The site on this VOC family protein from Sphingobacterium posed a problem of mixed chemistry. Its largely helical surface set valine, tryptophan and methionine among lysine, arginine and several acids, so a binder had to cover nonpolar groups without stranding the charges beside them.

Target sequence: MKLDPIVAVQDVQKSAVWYERLLNLHNSHGGENFAVLQDSSGETIICLHQWAEHHHPSMENPDLAHGNGLILYFKTKDYQGIYDTAKEMQIKMIEDLHRNMNSKKMEFSFYDLDGYYISITEDHNYEG

Starting nanobody: QVQLVESGGGLVQPGGSLRLSCAASGFIFTLTLFGWYRQAPGKQRELVARFAVKVNPKYADSVKGRFTISGDNAKNTVYLQMNSLKPEDTAVYYCNADDLVPPSDGEETNYWGQGTQVTVSS

Co-folded model of the target and the binder:
């Protein structure tokens, strides 16, 4: 079983460019109202969908809190490179780069262009 | 003050080439999503190409392989190289800039130039 997160955004193509630059992803979808963001291995990481009036009940009301109670938790070996890029992009950190006391991993967090909460965290092989 | 100034339009024969320029002032070039759009008489404005630093450009299907968007950060300028021009490419071409910084509610982040006419006729 594999999860493909789909989040509703104000401007799909602008958000796709933002994610592509920050996370080194690429948009593999050609339409204006939907983006499929993949890593260099071709794995889908996140999808972006235009807000819809009458099609997806979860995407009908942009005035409700975006992703309240949801963390988009990205684990990566290149957390430092993403941090440096985020600073270049003038992204405001909610929690700046630090070691999490529970996981013992480096992490930082911020909101995306639409207010979805993102945490970037250090990825290591626990057994290798 | 932000400003976008297009240049390089004109009259060209089918199969010809033009290079459009968009001089962008007042933008942080590395934090801006640039685009070329076009609008033919009686038609809706349509995307031609998008450019952002460190991101692969994106093109409309109708121009893919013929048009190339590029940027020069040192000159704060975005270019559209248009090759193998066809009569259907006739339109006013607009430079667009949009900030990659989260906007305040209701705040404008999307800016347009005045446009430059491209006419492809035999």
């Amino acid at each position: 079983m594999k999860l493909d997160p789909i989040v509703a955004v104000q401007d799909v193509q602008k958000s796709a460019v933002w994610y592509e630059r920050l996370l080194n992803l690429h948009n593999s979808h050609g339409g204006e109202n939907f983006a499929v963001l993949q890593d260099s291995s071709g794995e889908t990481i996140i999808c972006l969908h235009q807000w819809a009036e009458h099609h997806h009940p979860s995407m009908e009301n942009p005035d409700l809190a975006h992703g309240n109670g949801l963390i988009l938790y990205f684990k990566t070996k290149d957390y430092q490179g993403i941090y440096d890029t985020a600073k270049e992009m003038q992204i405001k950190m909610i929690e700046d780069l630090h070691r999490n006391m529970n996981s013992k991993k480096m992490e930082f967090s911020f909101y995306d262009l639409d207010g979805y909460y993102i945490s970037i965290t250090e990825d290591h092989n626990y057994e290798g | 003050q932000v400003q976008l100034v297009e240049s390089g339009g004109g009259l060209v024969q089918p199969g010809g080439s033009l290079r459009l320029s968009c001089a962008a002032s007042g933008f942080i070039f590395t934090l801006t999503l640039f685009g070329w759009y076009r609008q033919a008489p009686g038609k809706q404005r349509e995307l031609v190409a998008r450019f952002a630093v460190k991101v692969n450009p994106k093109y409309a299907d109708s121009v893919k392989g013929r048009f190339t968007i590029s940027g020069d950060n040192a000159k704060n300028t975005v270019y559209l190289q248009m090759n193998s021009l066809k009569p259907e490419d006739t339109a006013v071409y607009y430079c667009n800039a949009d900030d990659l910084v989260p906007p305040s509610d209701g705040e404008e982040t999307n800016y347009w130039g005045q446009g430059t006419q491209v006419t492809v006729s035999s």

Every structure and binding outcome here was computed, and nothing was measured. Residues are numbered sequentially along each chain, not by an antibody scheme. Each round changed the best nanobody so far, called the reference, and was compared with it.

## Round 1: positions 55 and 58

Val55 to Gln with Lys58 to Thr was far inferior by the score. In the starting CDR2, Val55 lay against target Val17, Glu20 and Arg21, and Lys58 hydrogen-bonded to the backbone of target His29. The variant could not be placed reliably, so its contacts were unknown and neither change could be singled out.

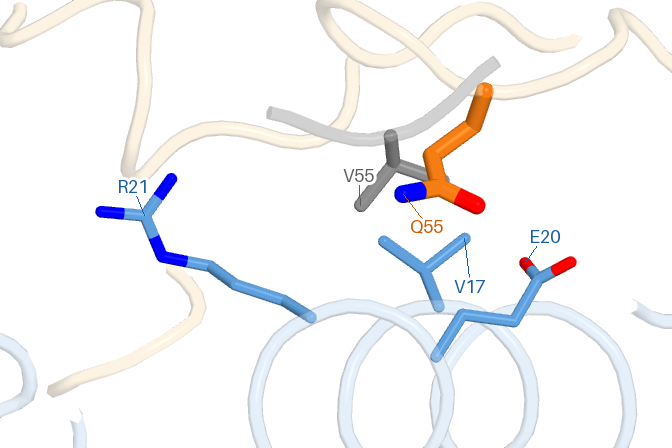
Val55 to Gln near Val17, Glu20 and Arg21, with the old side chain gray, the new one orange and target residues blue. Throughout, dashed lines are the polar contacts of just the one model drawn; some don't hold up in repeat predictions, and the text doesn't count them.

## Round 2: positions 30 and 99

Thr30 to Ser and Asp99 to Ser were together predicted to improve binding, and both were kept. Position 30 still bonded through its backbone to target Arg21, as did position 99 to target Lys14, while binder Leu100 gained contact with that lysine. The preserved bonds did not explain the gain, though the added packing may have contributed.

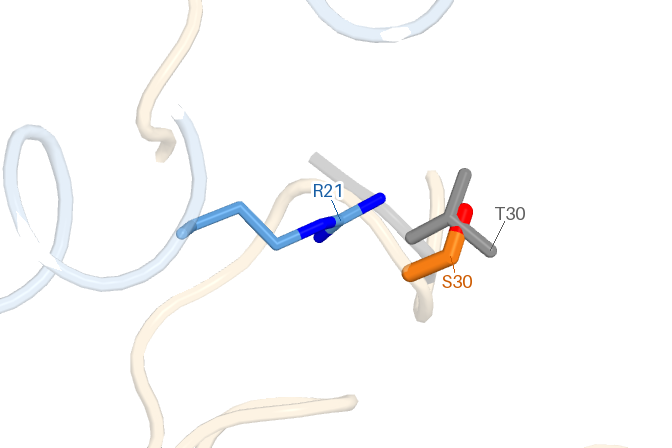
Thr30 to Ser beside target Arg21.

## Round 3: positions 30 and 53

With Ser30 to Trp and Val53 to Tyr, the nanobody was predicted to bind more tightly and became the reference. Trp30 kept the backbone bond to target Arg21 and added packing against it. Tyr53 made a backbone bond to the same arginine, which Val53 had only grazed.

Binder Arg50 also gained a salt bridge to target Asp11, and binder Lys54 moved away from the like charge of target Arg21. Aromatic rings suit arginine's flat guanidinium group, but the credit could not be divided between the changes.

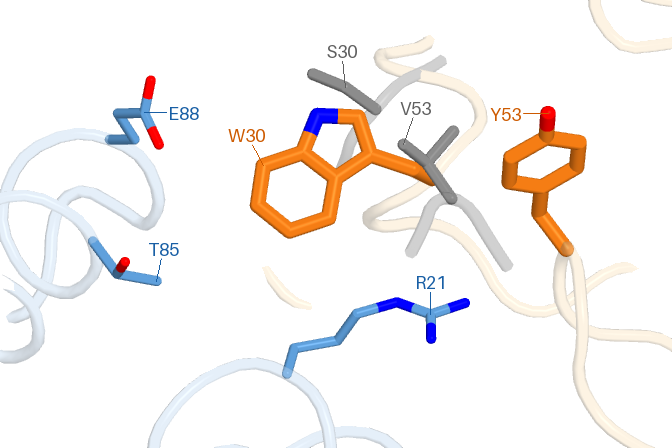
Ser30 to Trp and Val53 to Tyr, with target Arg21, Thr85 and Glu88.

## Round 4: positions 101 and 102

Val101 to Thr with Pro102 to Leu was predicted to impair binding. Both original CDR3 residues had rested on target Gln90. Thr101 shifted to target Met89, Leu102 merely brushed the surface, and binder Leu33 lost target Val17. The larger leucine apparently found no pocket to fill.

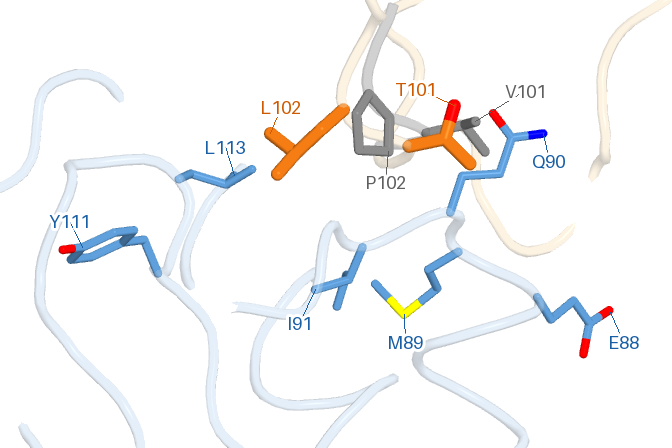
Val101 to Thr and Pro102 to Leu, with target residues including Met89, Gln90, Tyr111 and Leu113.

## Round 5: positions 99 and 102

Ser99 to Ile with Pro102 to Val was inferior by the score. Ile99 made a backbone bond to target Lys14, which Ser99 hardly reached in this reference, and position 102 moved from target Gln90 to Leu113. However, binder Leu33 and Leu100 both lost target Val17, and Leu100 also lost target Trp18. That nonpolar packing probably mattered more than the gains.

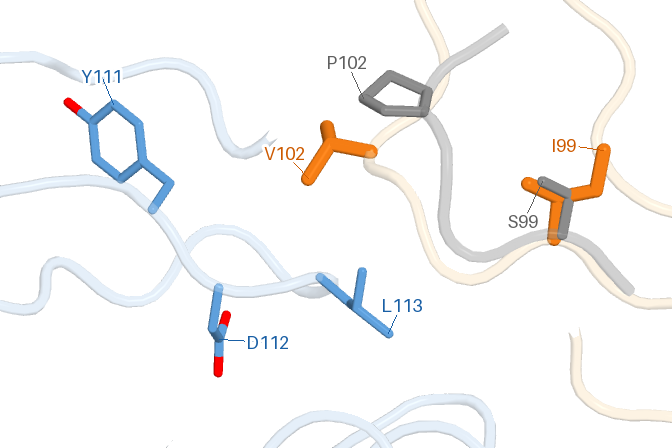
Ser99 to Ile and Pro102 to Val near target Tyr111, Asp112 and Leu113, with the old binder laid onto the new pose.

## Round 6: positions 99 and 101

The variant carrying Ser99 to Tyr and Val101 to Phe was predicted to bind far more weakly. Tyr99 gained a backbone bond to target Lys14, and Phe101 sat on target Gln90 as valine had. Binder Leu33 again left target Val17, and binder Leu100 left target Trp18, suggesting that the added bulk unseated neighbouring contacts.

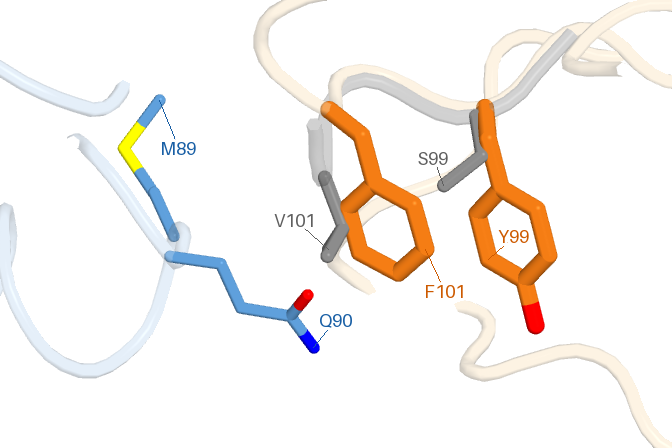
Ser99 to Tyr and Val101 to Phe, with target Met89 and Gln90.

## Round 7: positions 99 and 109

Ser99 to Met and Thr109 to Tyr gave a design inferior by the score. Met99 formed the backbone bond to target Lys14, whereas Tyr109 lost threonine's marginal contact with that lysine and found no stable partner. The contacts did not account for the decline.

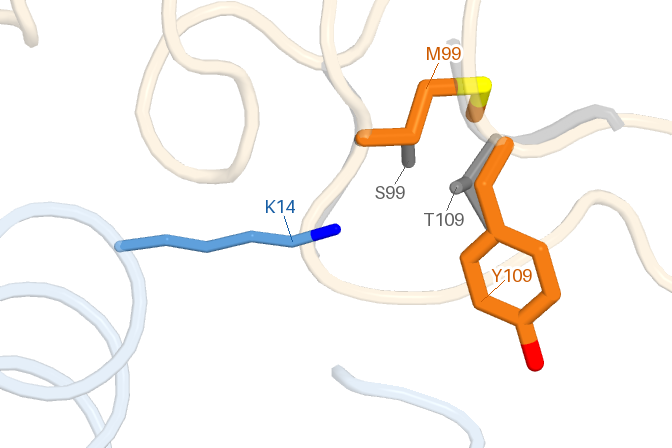
Ser99 to Met and Thr109 to Tyr, with target Lys14.

## Round 8: position 101

Val101 to Thr alone was predicted to impair binding. As in round 4, the residue moved from target Gln90 to Met89, binder Trp30 reached target Glu88, and binder Leu33 lost target Val17. That rearrangement therefore needed no change at 102. Threonine replaces a valine methyl with a hydroxyl, which may be poorly satisfied in a packing contact.

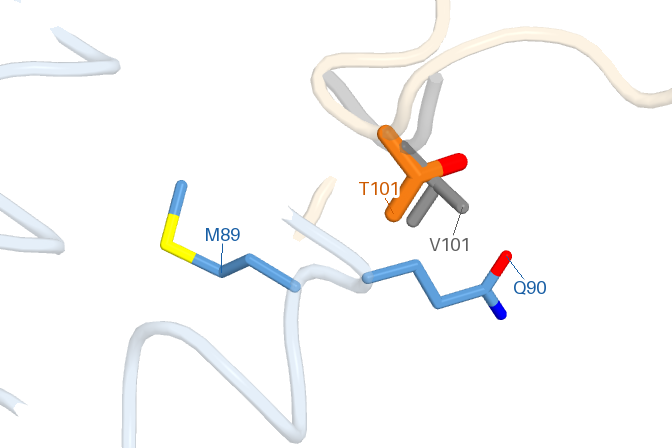
Val101 to Thr beside target Met89 and Gln90.

## Round 9: position 31

Leu31 to Phe was superior by the score and was carried forward. Leucine had reached only target Met89, while the ring spanned target Arg21, Glu88 and Met89. Binder Leu100 also gained that methionine, and binder Arg50 added a backbone bond to target Gln13. A broad, flat side chain plausibly fitted better between the methionine and the aliphatic stems of the charged residues.

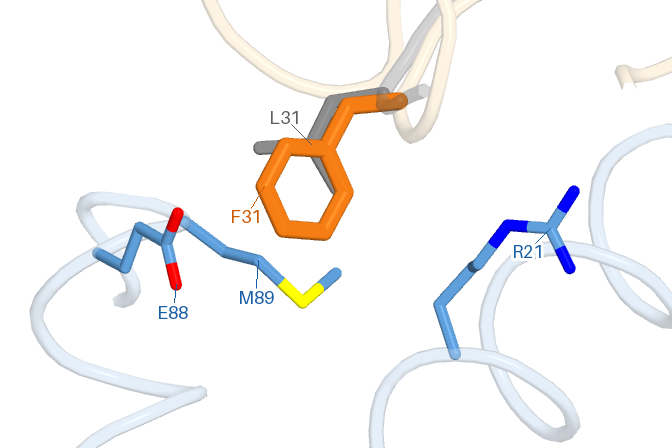
Leu31 to Phe among target Arg21, Glu88 and Met89.

## Round 10: position 99

Ser99 to Asp, a return to the starting residue, was predicted to weaken binding. Both residues only skimmed target Lys14, so the carboxylate earned no salt bridge, and binder Leu100 lost target Met89. This suggested that serine had contributed to the gain in round 2, perhaps through the seating of its neighbour.

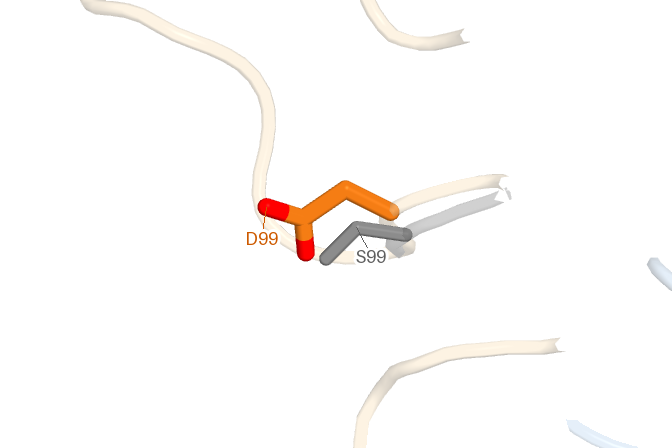
Ser99 to Asp, with no target residue close enough to draw.

## Round 11: position 98

Asp98 to Leu was inferior by the score. Aspartate had formed a salt bridge with target Lys14 while lying near the like charge of target Asp11. Leucine removed that repulsion and still lay against the lysine, but gave up the ion pair, which seemed to be worth more. Binder Arg50 also lost its backbone bond to target Gln13.

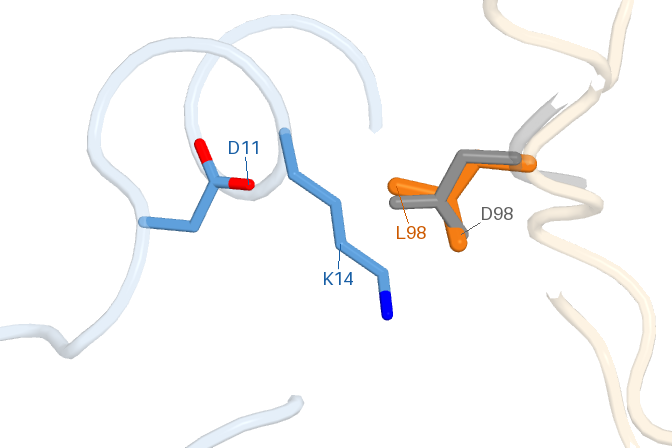
Asp98 to Leu beside target Asp11 and Lys14.

## Round 12: positions 101 and 109

Val101 to Thr with Thr109 to Ser left predicted binding about the same, and the reference stood. Thr101 kept target Met89 but lost Gln90, while Ser109 hydrogen-bonded to target Lys14 from a previously idle position. That bond may have offset the cost seen in round 8, although the reference had since acquired Phe31.

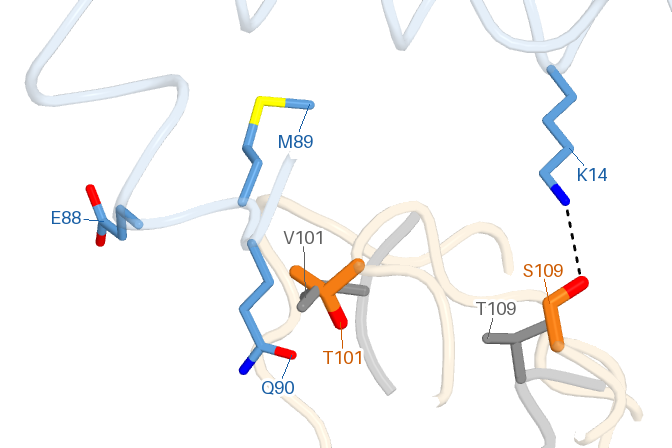
Val101 to Thr and Thr109 to Ser, with target Lys14, Glu88, Met89 and Gln90.

## Round 13: positions 50 and 51

Weaker binding was predicted for Arg50 to Lys with Phe51 to Ser. Lysine preserved the salt bridge to target Asp11 and both the backbone bond and packing with target Gln13, while position 51 stayed peripheral. The contacts left the loss unexplained. Lysine's different geometry or the loss of phenylalanine's support within the nanobody could have been responsible.

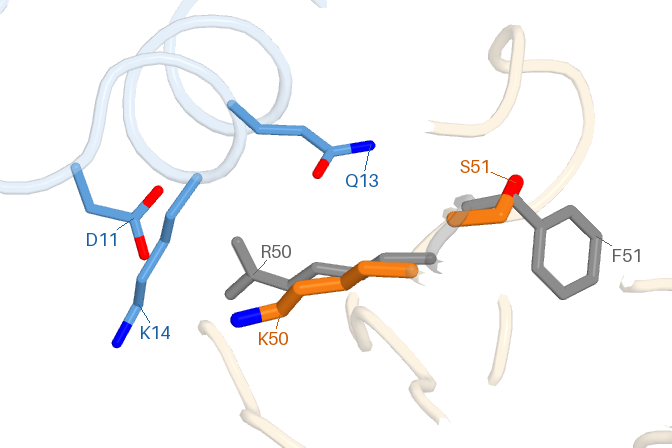
Arg50 to Lys and Phe51 to Ser, with target Asp11, Gln13 and Lys14.

## Round 14: position 52

Ala52 to Tyr was predicted to impair binding severely. Alanine had sat against target Val17. Tyrosine kept that contact and added packing and a hydrogen bond with target Arg21, yet binder Arg50 lost its backbone bond to target Gln13. The ring probably needed more room than this position offered, despite its extra contacts.

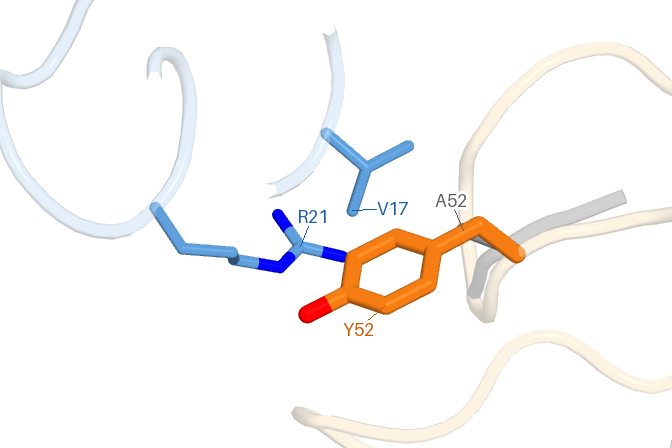
Ala52 to Tyr against target Val17 and Arg21.

## Round 15: positions 50 and 99

Arg50 to Gln with Ser99 to Ala was far inferior by the score. The shorter, neutral glutamine lost the salt bridge to target Asp11 and kept only a glancing contact with target Gln13. Alanine, like serine, scarcely met target Lys14. Position 50 was thus the likelier cause, though it was not changed alone.

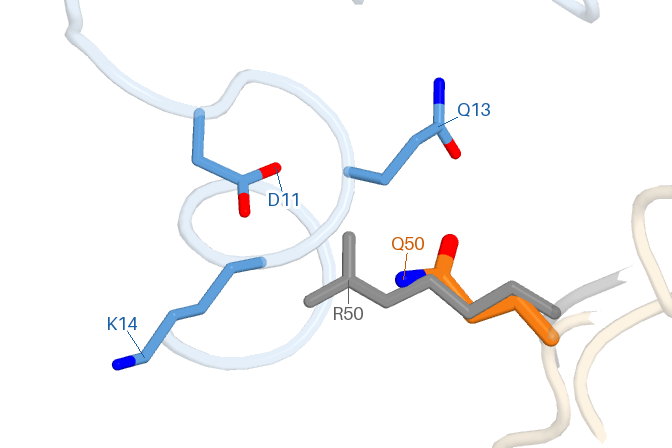
Arg50 to Gln near target Asp11, Gln13 and Lys14.

## Round 16: positions 53 and 100

Tyr53 to Phe and Leu100 to Phe came out about level by the score and were not adopted. Phe53 retained the backbone bond to target Arg21, which needed no hydroxyl. Phe100 covered target Lys14, Val17, Trp18 and Met89 just as leucine had, so this patch appeared to accept either hydrophobic shape.

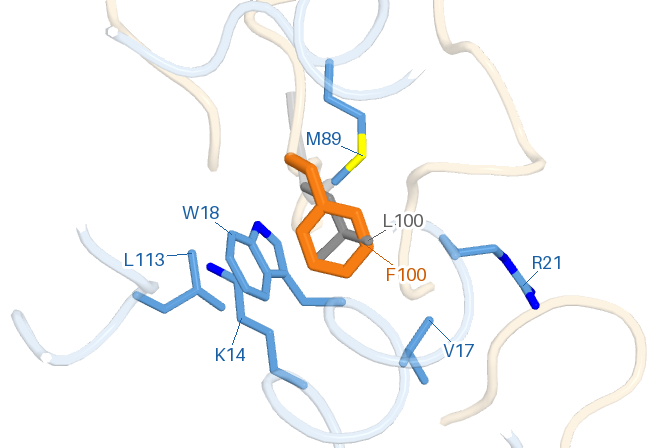
Leu100 to Phe among target residues including Lys14, Val17, Trp18 and Met89.

## Round 17: positions 31 and 53

Predicted binding was essentially unchanged by Phe31 to Leu with Tyr53 to Leu, so the reference stayed. Leu31 kept target Met89 but lost Arg21 and Glu88, and Leu53 maintained the backbone bond to target Arg21. Round 9 would have suggested a loss. Leu53, or the renewed contact of binder Pro102 with target Gln90, may have compensated.

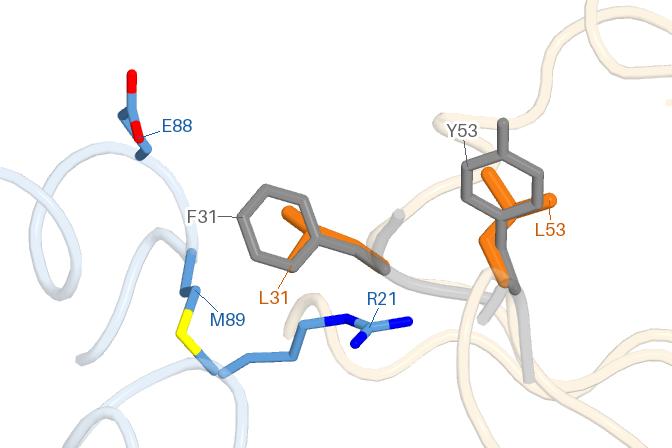
Phe31 to Leu and Tyr53 to Leu, with target Arg21, Glu88 and Met89.

## Round 18: positions 50 and 100

With Arg50 to Ser and Leu100 to Ile, the nanobody was predicted to bind far more weakly. Serine held neither target Asp11 nor Gln13. Ile100 traded target Met89 for Arg21, and binder Leu33 lost target Val17. The result echoed round 15 in implicating the lost charge, although isoleucine's branching may have added to the cost.

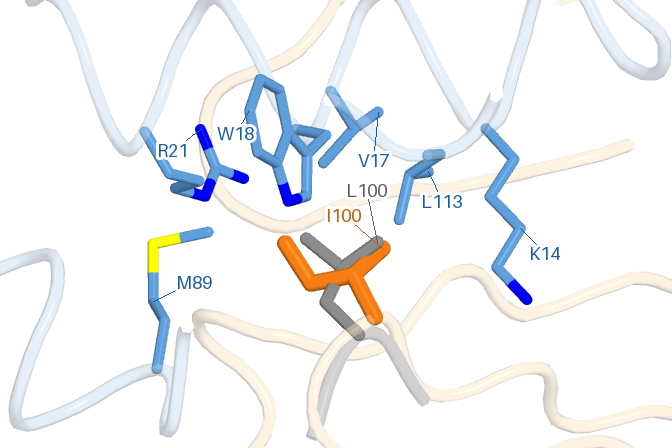
Leu100 to Ile among target residues including Val17, Trp18, Arg21 and Met89.

## The resulting design

The best design was the reference from round 9, which differed from the start by Thr30 to Trp, Leu31 to Phe, Val53 to Tyr and Asp99 to Ser. It was far superior to the start by the score, and its interface was predicted with moderate confidence.

Final sequence: QVQLVESGGGLVQPGGSLRLSCAASGFIFWFTLFGWYRQAPGKQRELVARFAYKVNPKYADSVKGRFTISGDNAKNTVYLQMNSLKPEDTAVYYCNADSLVPPSDGEETNYWGQGTQVTVSS

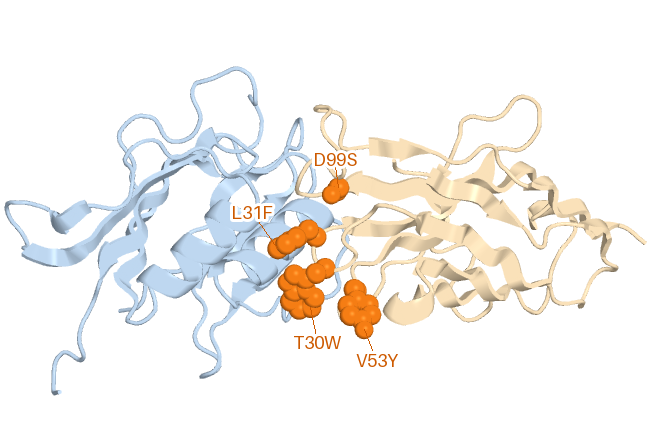
The whole final complex, with the target pale blue, the binder pale orange and the side chains that differ from the start as orange spheres.

The predictions favored a nonpolar centre flanked by matched charges. Binder Leu33, a small Ala52 and leucine or phenylalanine at 100 covered target Val17, with position 100 extending to target Trp18 and Met89. Beside them, binder Arg50 paired with target Asp11, and binder Asp98 with target Lys14. Around target Arg21, the favored design had aromatic rings at 30 and 31, although leucine at 31 served when paired with Leu53. Position 53 bonded through its backbone and tolerated several side chains.

The predictions also favored serine at 99 and valine at 101. They argued against bulk at 52, an acid at 99, neutral replacements at 50 or 98, and combinations that enlarged residue 99. A new hydrogen bond was seldom enough when existing contacts, particularly the packing on target Val17, were lost along with it.